# Designing a minibinder for the OCT domain of Obg

The surface covered by the binder comprised an exposed strand edge, a hydrophobic groove beside it and a helix rich in charged residues. It belonged to the OCT domain of the GTPase Obg from Onion yellows phytoplasma.

Target sequence: TLPDNQNTISVIKESDSVFVVSGKQVETFFHRTDFNNEEAVKRFNRILKKIGMEEQLQKQGAKPGDQVKICDRLFYFL

Starting binder, 71 residues: NLLDEDEEEEEILNSGFGLVQVSVRAGAGESNVAANNPEMRRLIRQFIEARERGDKRRMRRIYRELLRAAQ

Modelled complex:
């Protein structure tokens, strides 16, 4: 079970509307996720929510509609 | 797997948090060009407005449009 621990996620503001998310745990889940498999993507989103990524993004000033970079992929934050 | 898509929608609609992948094509790199997608930005704004109103049917419709536009 993943801890609800903010220390495992690093969020860096790259620009006014783009944030970079990193951290050993997030990157490990990213590299194990097949983003062509919808079930795997759903699990990835659920894990990110449980480990507090939304809270960390908001803390750094992210707003809905901003972009989030994780490894080599880009996502829209809702 | 259509049921998996329905479950992802439900989580996003209920939690208020989610990530929608920007379109990724073979050979495409990271770029600021993807950050300037006016159609995606408009849809996201409309999604947020629907969420503020509690209009879950509209949220679901817009979310599906976001997924289609992202692919």
């Amino acid at each position: 079970t993943l801890p609800d621990n903010q220390n495992t996620i690093s969020v860096i503001k790259e620009s006014d509307s783009v944030f970079v998310v990193s951290g050993k745990q997030v990157e490990t889940f990213f590299h194990r996720t097949d983003f062509n498999n919808e079930e795997a993507v759903k699990r990835f989103n659920r894990i990110l929510k449980k480990i507090g990524m939304e809270e960390q993004l908001q803390k750094q000033g992210a707003k809905p509609g901003d972009q989030v970079k994780i490894c080599d992929r880009l996502f829209y934050f809702l | 797997n259509l049921l998996d898509e329905d479950e992802e929608e439900e989580e996003i609609l209920n939690s208020g948090f989610g990530l929608v992948q920007v379109s990724v094509r073979a050979g495409a790199g990271e770029s600021n060009v993807a950050a300037n997608n006016p159609e995606m930005r408009r849809l996201i704004r409309q999604f947020i407005e629907a969420r503020e109103r509690g209009d879950k049917r509209r949220m679901r419709r817009i979310y599906r449009e976001l997924l289609r536009a992202a692919q």

All structures and binding effects described here were predicted by computer, and none was measured in a laboratory. Each trial modified the running best, initially the starting binder, and only predicted improvements were carried forward.

## Trial 1: Q21P

Gln21, in the binder's strand, hydrogen-bonded to target Arg73 and lay against target Phe75. Q21P made for a better predicted binder and was kept. Proline contacted the target's Phe35, Val41 and Phe75, suggesting that a compact nonpolar ring suited this patch better than an amide.

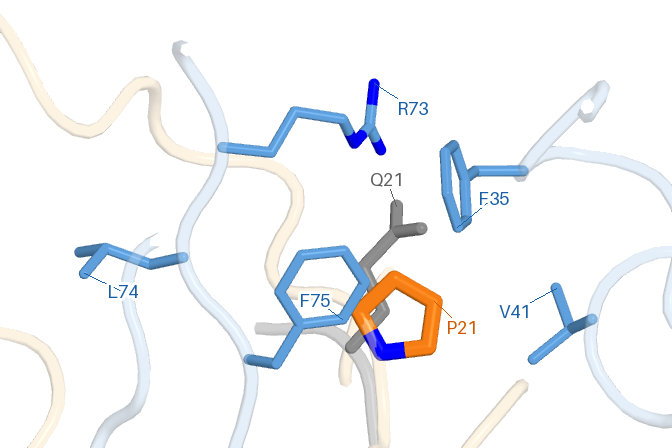
Q21P with target Phe35, Val41, Arg73 and Phe75, showing the old side chain in gray, the new in orange and target residues in blue. In every panel, a dashed line is a polar contact in that particular model; a bond that most other predictions lack is treated as absent in the text.

## Trial 2: A26G/S31A

Binder Ala26, in helix 2, had no stable target contact, and loop residue Ser31 grazed target Gln67. Predicted binding was roughly preserved. Gly26 found no partner and Ala31 only brushed target Leu74, so both positions seemed peripheral.

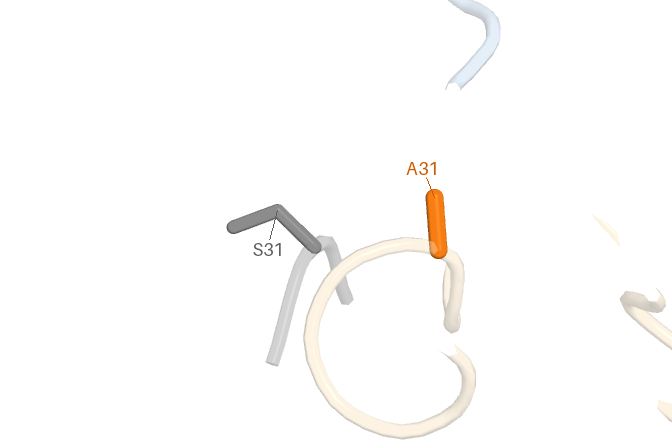
S31A, with the old binder superimposed on the new pose.

## Trial 3: E9W/P21F/A34M/I44Y

Binder Glu9, in helix 1, formed a salt bridge with target Lys42, and Pro21 occupied the nonpolar patch. Binder Ala34, in a loop, and Ile44, in helix 3, both met target Tyr76. With these replacements, the binder was expected to bind worse. No reliable binding arrangement emerged, so the lost charge pair and the added bulk remained only possible causes.

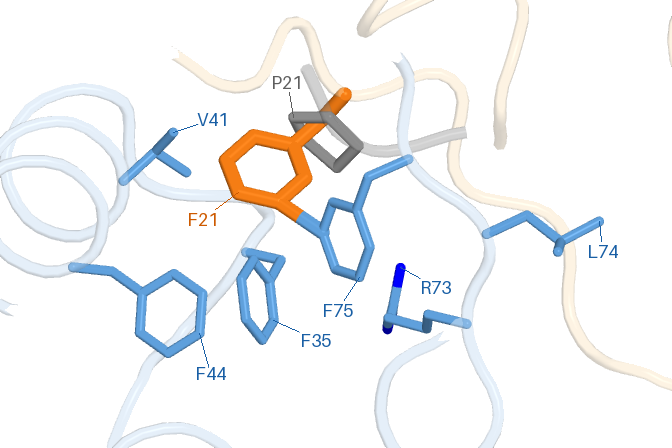
P21F with target Phe35, Val41, Phe44 and Phe75.

## Trial 4: E8D/L19F/N37I/I44L

Binder Glu8, in helix 1, paired with target Arg46, while strand residue Leu19 sat in the groove among target Met53, Val68, Phe75 and Phe77. Binder Ile44 touched target Gly65, Tyr76 and Leu78, and loop residue Asn37 grazed that tyrosine. The variant was predicted to come out about level with the running best. Phe19 reached target Leu48 and Leu57, whereas Leu44 retained only the tyrosine, so gains and losses may have cancelled.

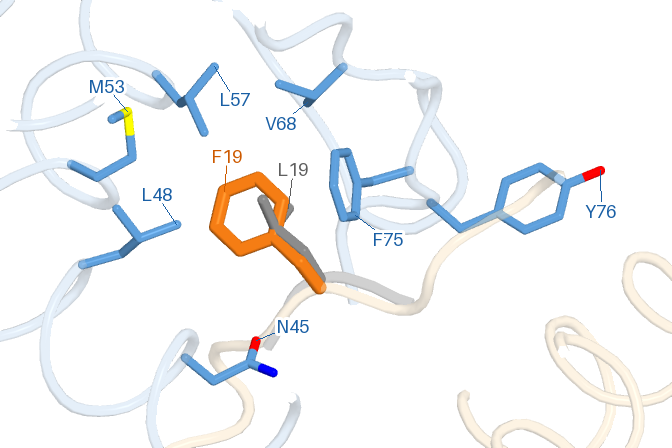
L19F with target Asn45, Leu48, Met53, Leu57, Val68 and Phe75.

## Trial 5: V20I

Val20, in the binder's strand, paired its backbone with target Tyr76 and rested against target Leu78. V20I made for an essentially unchanged binder in the prediction. Isoleucine kept both interactions, as might be expected of another strand-favoring, beta-branched residue.

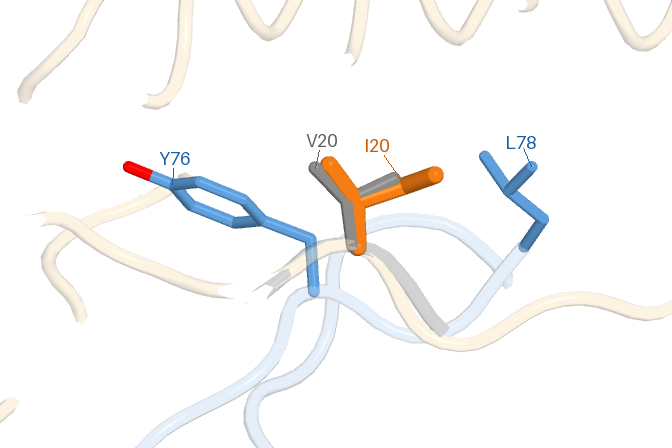
V20I with target Tyr76 and Leu78.

## Trial 6: G18A/A34L

In the binder's loops, Gly18 shared a backbone hydrogen bond with target Leu78, and Ala34 contacted target Gln67 and Tyr76. Modelled binding stayed about the same. Ala18 added packing against target Leu78, but Leu34 lost the bond to target Tyr76, perhaps offsetting it.

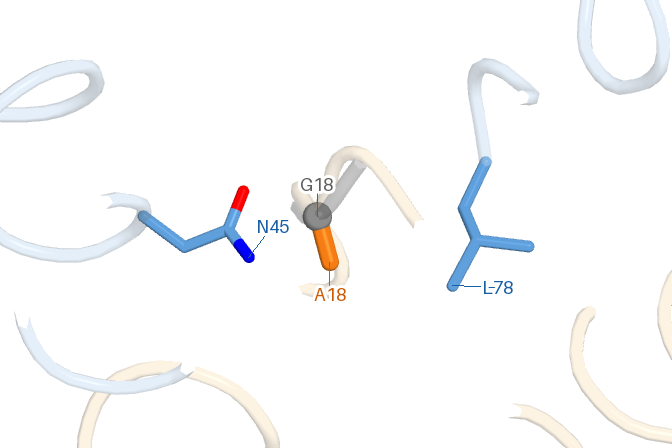
G18A with target Asn45 and Leu78.

## Trial 7: V20M/Y63D

Binder Val20 lay along the target strand, and Tyr63, in helix 4, touched target Lys42 and Leu78 and hydrogen-bonded to target Asn45. With both replaced, the binder was predicted to bind less well. Its placement was uncertain, leaving no contacts to explain the decline.

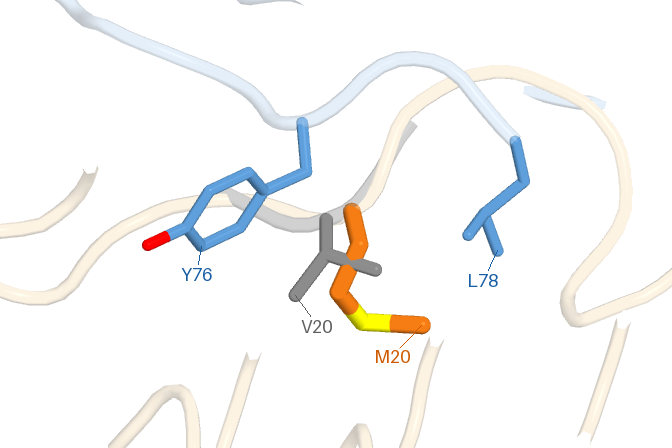
V20M with target Tyr76 and Leu78.

## Trial 8: A35T/L66P

Binder loop residue Ala35 brushed target Gln67, and Leu66, in helix 4, leaned on target Leu78. The pair was expected to fall behind the running best. The complex could not be modelled confidently. Proline lacks a backbone amide hydrogen and may have disrupted the helix, although it was not tried alone.

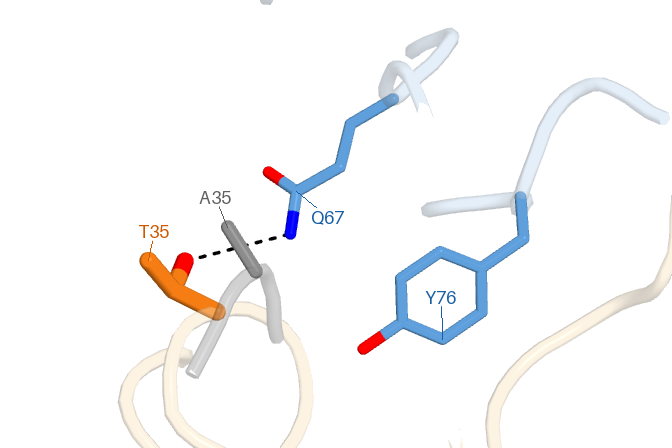
A35T with target Gln67 and Tyr76.

## Trial 9: S15T/L19F/I44K/I48V

Binder Ser15, in helix 1, touched target Lys49, and Leu19 occupied the groove. In binder helix 3, Ile44 met target Gly65, Tyr76 and Leu78, and Ile48 met target Pro64. The set made for a worse predicted binder, with no dependable pose. Since L19F had been tolerated in trial 4, a charged Lys44 in nonpolar surroundings was a reasonable but unproven suspect.

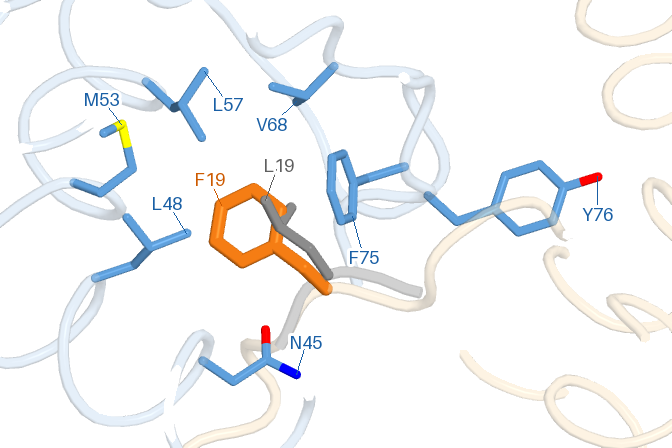
L19F with target Leu48, Met53, Leu57, Val68 and Phe75.

## Trial 10: E8D

Binder Glu8, the salt-bridge partner of target Arg46, was now shortened on its own. Predicted binding was enhanced, and E8D was kept. Aspartate retained the bridge and also lay against target Lys42 and Arg43, while binder Ile12 met target Asn45. The shorter acid probably fitted the basic helix more snugly, a benefit that other replacements may have masked in trial 4.

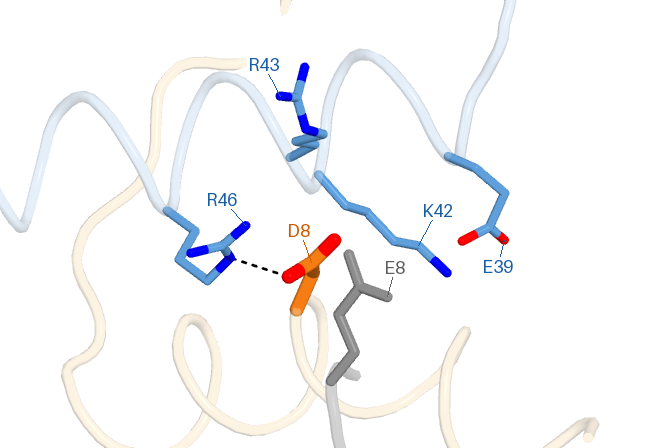
E8D with target Glu39, Lys42, Arg43 and Arg46.

## Trial 11: L19K/A35L

Binder Leu19 now nestled among target Leu48, Val68, Phe75 and Phe77, and the backbone of binder Ala35 bonded to target Gln67. With L19K/A35L in place, the binder was expected to bind far worse. No trustworthy pose remained. Burying lysine's charge in the groove would probably be costly, though A35L may have contributed.

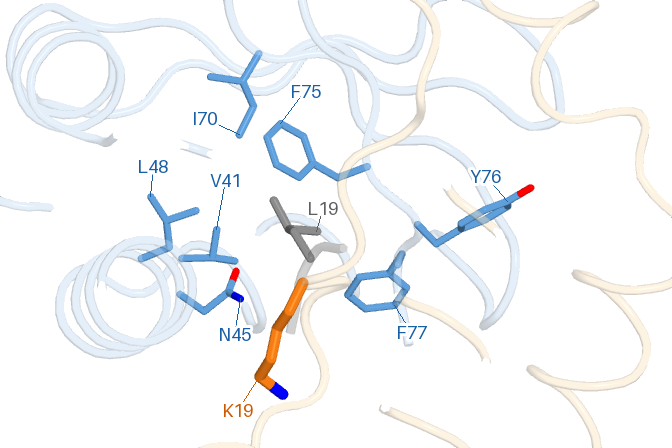
L19K with target Val41, Leu48, Ile70, Phe75 and Phe77.

## Trial 12: L19Y

Besides filling the groove, binder Leu19 bonded through its backbone to target Asn45. L19Y was predicted to finish about level with the running best. Tyrosine kept that bond and added one to the backbone of target Glu54, but binder Phe17 lost contact with target Leu48 and Met53. The two rings may have competed for space.

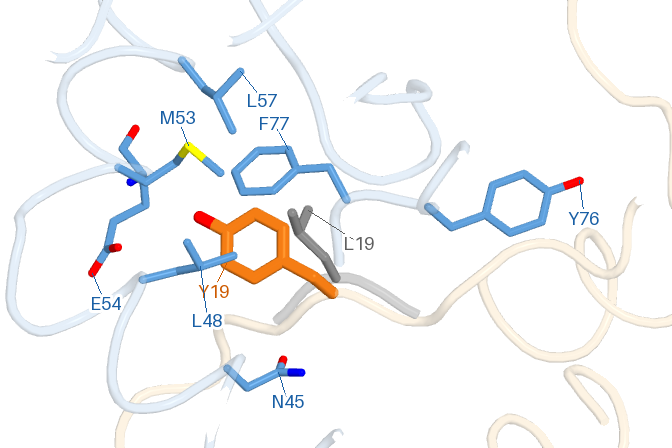
L19Y with target Asn45, Leu48, Met53, Glu54 and Leu57.

## Trial 13: G16F

Gly16, in the loop after binder helix 1, only skimmed target Leu78. G16F made for a poorer predicted binder. Phenylalanine added no packing, and binder Asp8 lost its contacts with target Lys42, Arg43 and Arg46. Glycine's backbone freedom may have helped to position the helix.

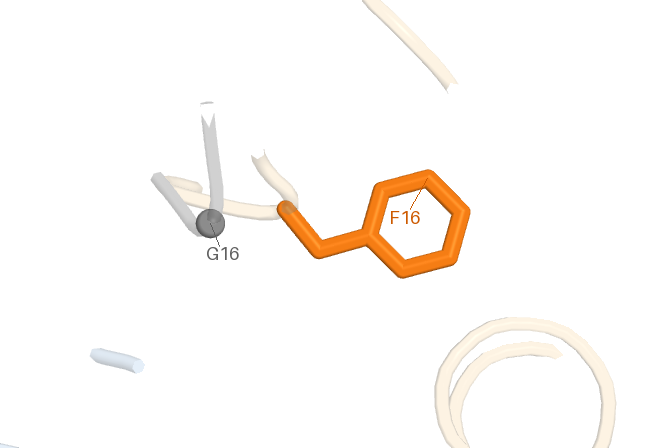
G16F in the binder.

## Trial 14: G18A/F47W

Binder Gly18 and Phe47 both met target Leu78, the first through its backbone and the second from helix 3. Computed binding was enhanced, and the pair was carried forward. Ala18 kept the backbone bond, and binder Ala18, Trp47 and Leu66 all pressed against that leucine. Enclosing it more fully probably helped, though neither replacement was isolated.

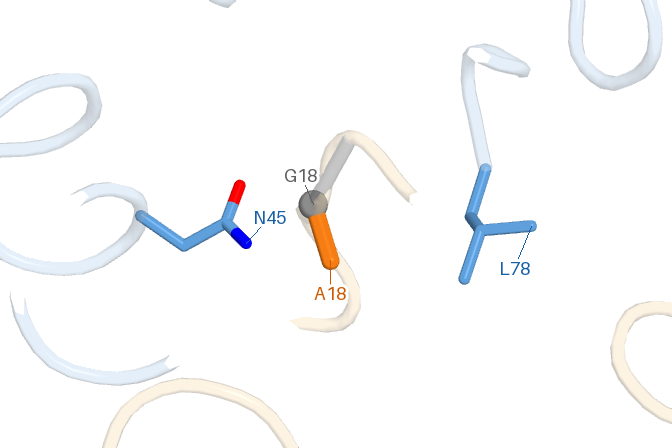
G18A with target Asn45 and Leu78.

## Trial 15: G27Q/S31P/L66M/A69L

Binder Leu66 touched target Leu78, whereas Gly27 in helix 2, Ser31 in a loop and Ala69 in helix 4 had no lasting target contact. With these replacements the binder was expected to bind better, and all were kept. Gln27 reached target Arg73, Met66 stayed on target Leu78, and Pro31 and Leu69 remained off the interface. Binder Asp8 and Glu11 gained salt bridges to target Arg43 and Arg46, respectively. Either the new contacts or a steadier fold could have been responsible.

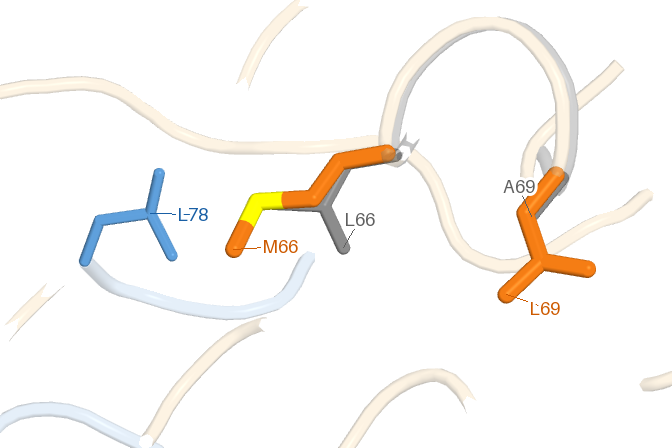
L66M and A69L with target Leu78.

## Trial 16: A18R/V22W/R51A/L67F

Binder Ala18 and Arg51, the latter in helix 3, hydrogen-bonded to the backbone of target Leu78. Val22, just past the binder's strand, lay against target Leu74, Phe75 and Tyr76, and Leu67, in binder helix 4, met target Glu38 and Lys42. The variant was predicted to fall far behind the running best.

Backbone pairing survived, but Ala51 made no bond, Trp22 lost target Phe75, and Phe67 exchanged target Lys42 for Val41. Binder Asp8 also lost its bridge to target Arg43. Several of these losses may have added up.

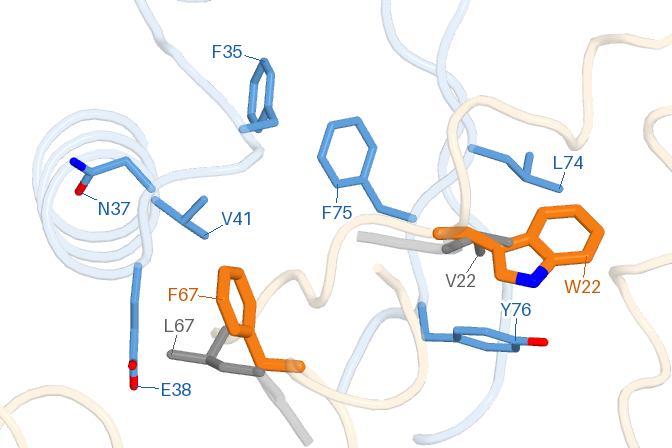
V22W and L67F with target Glu38, Val41, Leu74, Phe75 and Tyr76.

## Trial 17: F17N/A35L/M40V/Y63K

Binder loop residue Phe17 covered target Leu48, Lys49, Met53, Glu54 and Phe77. Binder Ala35 grazed target Gln67, Met40 in helix 3 touched target Tyr76, and Tyr63 touched target Lys42. The set made for a far worse predicted binder, which could not be placed reliably. Removing the ring of Phe17 was a plausible cause, although A35L had also featured in the steep decline of trial 11.

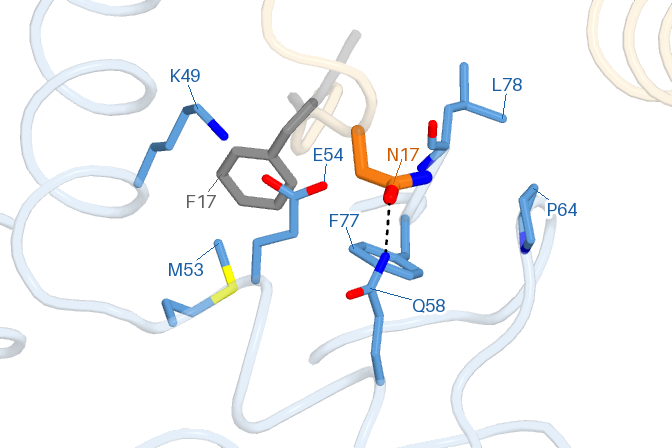
F17N with target Lys49, Met53, Glu54 and Phe77.

## Trial 18: N37D/E49R

Binder Asn37 made only glancing contact with target Tyr76, and Glu49, in binder helix 3, had no steady partner on the target. Modelled binding was enhanced, and both replacements were kept. Asp37 hydrogen-bonded to that tyrosine, and the backbone of binder Val22 gained a bond to target Arg73, while Arg49 stayed off the interface. A carboxylate readily accepts a bond from a tyrosine hydroxyl, which offered an explanation, but an indirect effect of E49R was not excluded.

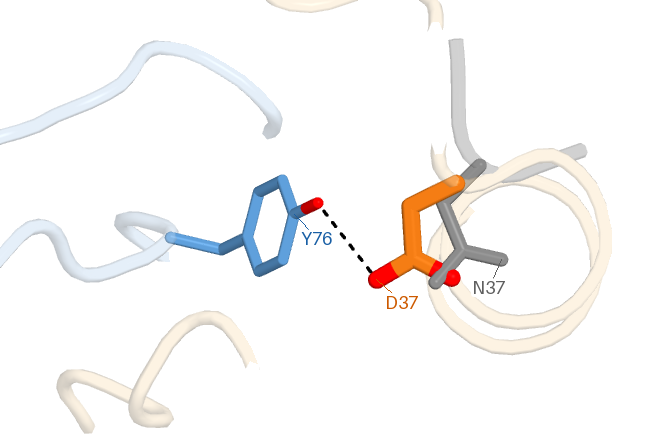
N37D with target Tyr76.

## Trial 19: E9R

Binder Glu9 lay against target Lys42 and formed a salt bridge with it. With E9R in place, the binder was expected to bind far worse. Arg9 found no stable contact, and neighboring Asp8 lost its packing against target Lys42 and Arg43. The reversed charge probably turned attraction to the basic helix into repulsion.

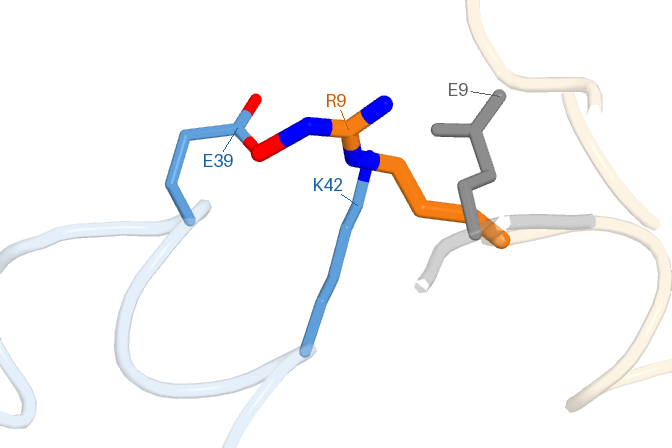
E9R with target Glu39 and Lys42.

## The final design

The overall best design came from trial 18 and carried E8D/G18A/Q21P/G27Q/S31P/N37D/F47W/E49R/L66M/A69L. It was predicted to bind far better than the starting binder, with a confidently modelled interface.

Final sequence: NLLDEDEDEEEILNSGFALVPVSVRAQAGEPNVAANDPEMRRLIRQWIRARERGDKRRMRRIYREMLRLAQ

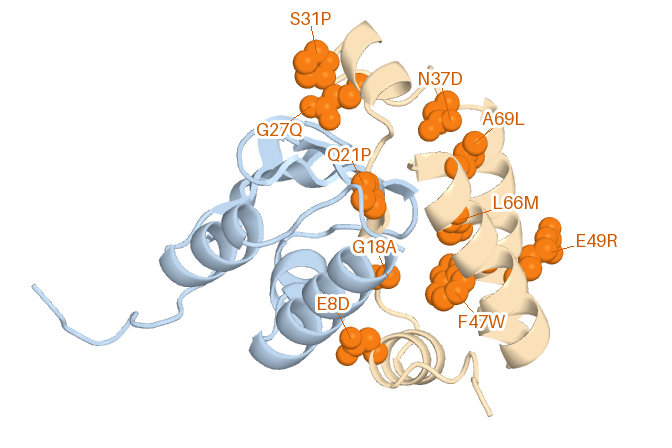
The final complex, with the target in pale blue, the binder in pale orange and side chains that differ from the start as orange spheres.

## What this target wants from a binder

The predictions favored backbone pairing of binder positions 18, 20 and 22 with target Leu78, Tyr76 and Leu74, supported by nonpolar side chains. On the binder, that meant phenylalanine at 17, leucine or an aromatic residue at 19, valine or isoleucine at 20, proline at 21 and valine at 22.

They also favored acids on binder helix 1, particularly Asp8 and Glu9, facing target Lys42, Arg43 and Arg46. Binder Ile44, Trp47 and Met66 gave target Leu78 a hydrophobic cover, while binder Arg51 held its backbone. Binder Gln27 and Asp37 added hydrogen bonds at the rim, though each arrived with other replacements.

The predictions argued most directly against a positive charge at binder position 9 and a bulky residue in place of Gly16. Less certainly, because the evidence came from combined replacements, they disfavored charges at binder positions 19, 44 and 63, a small polar residue at 17, large rings at 21 or 22, loss of Arg51, and proline within helix 4.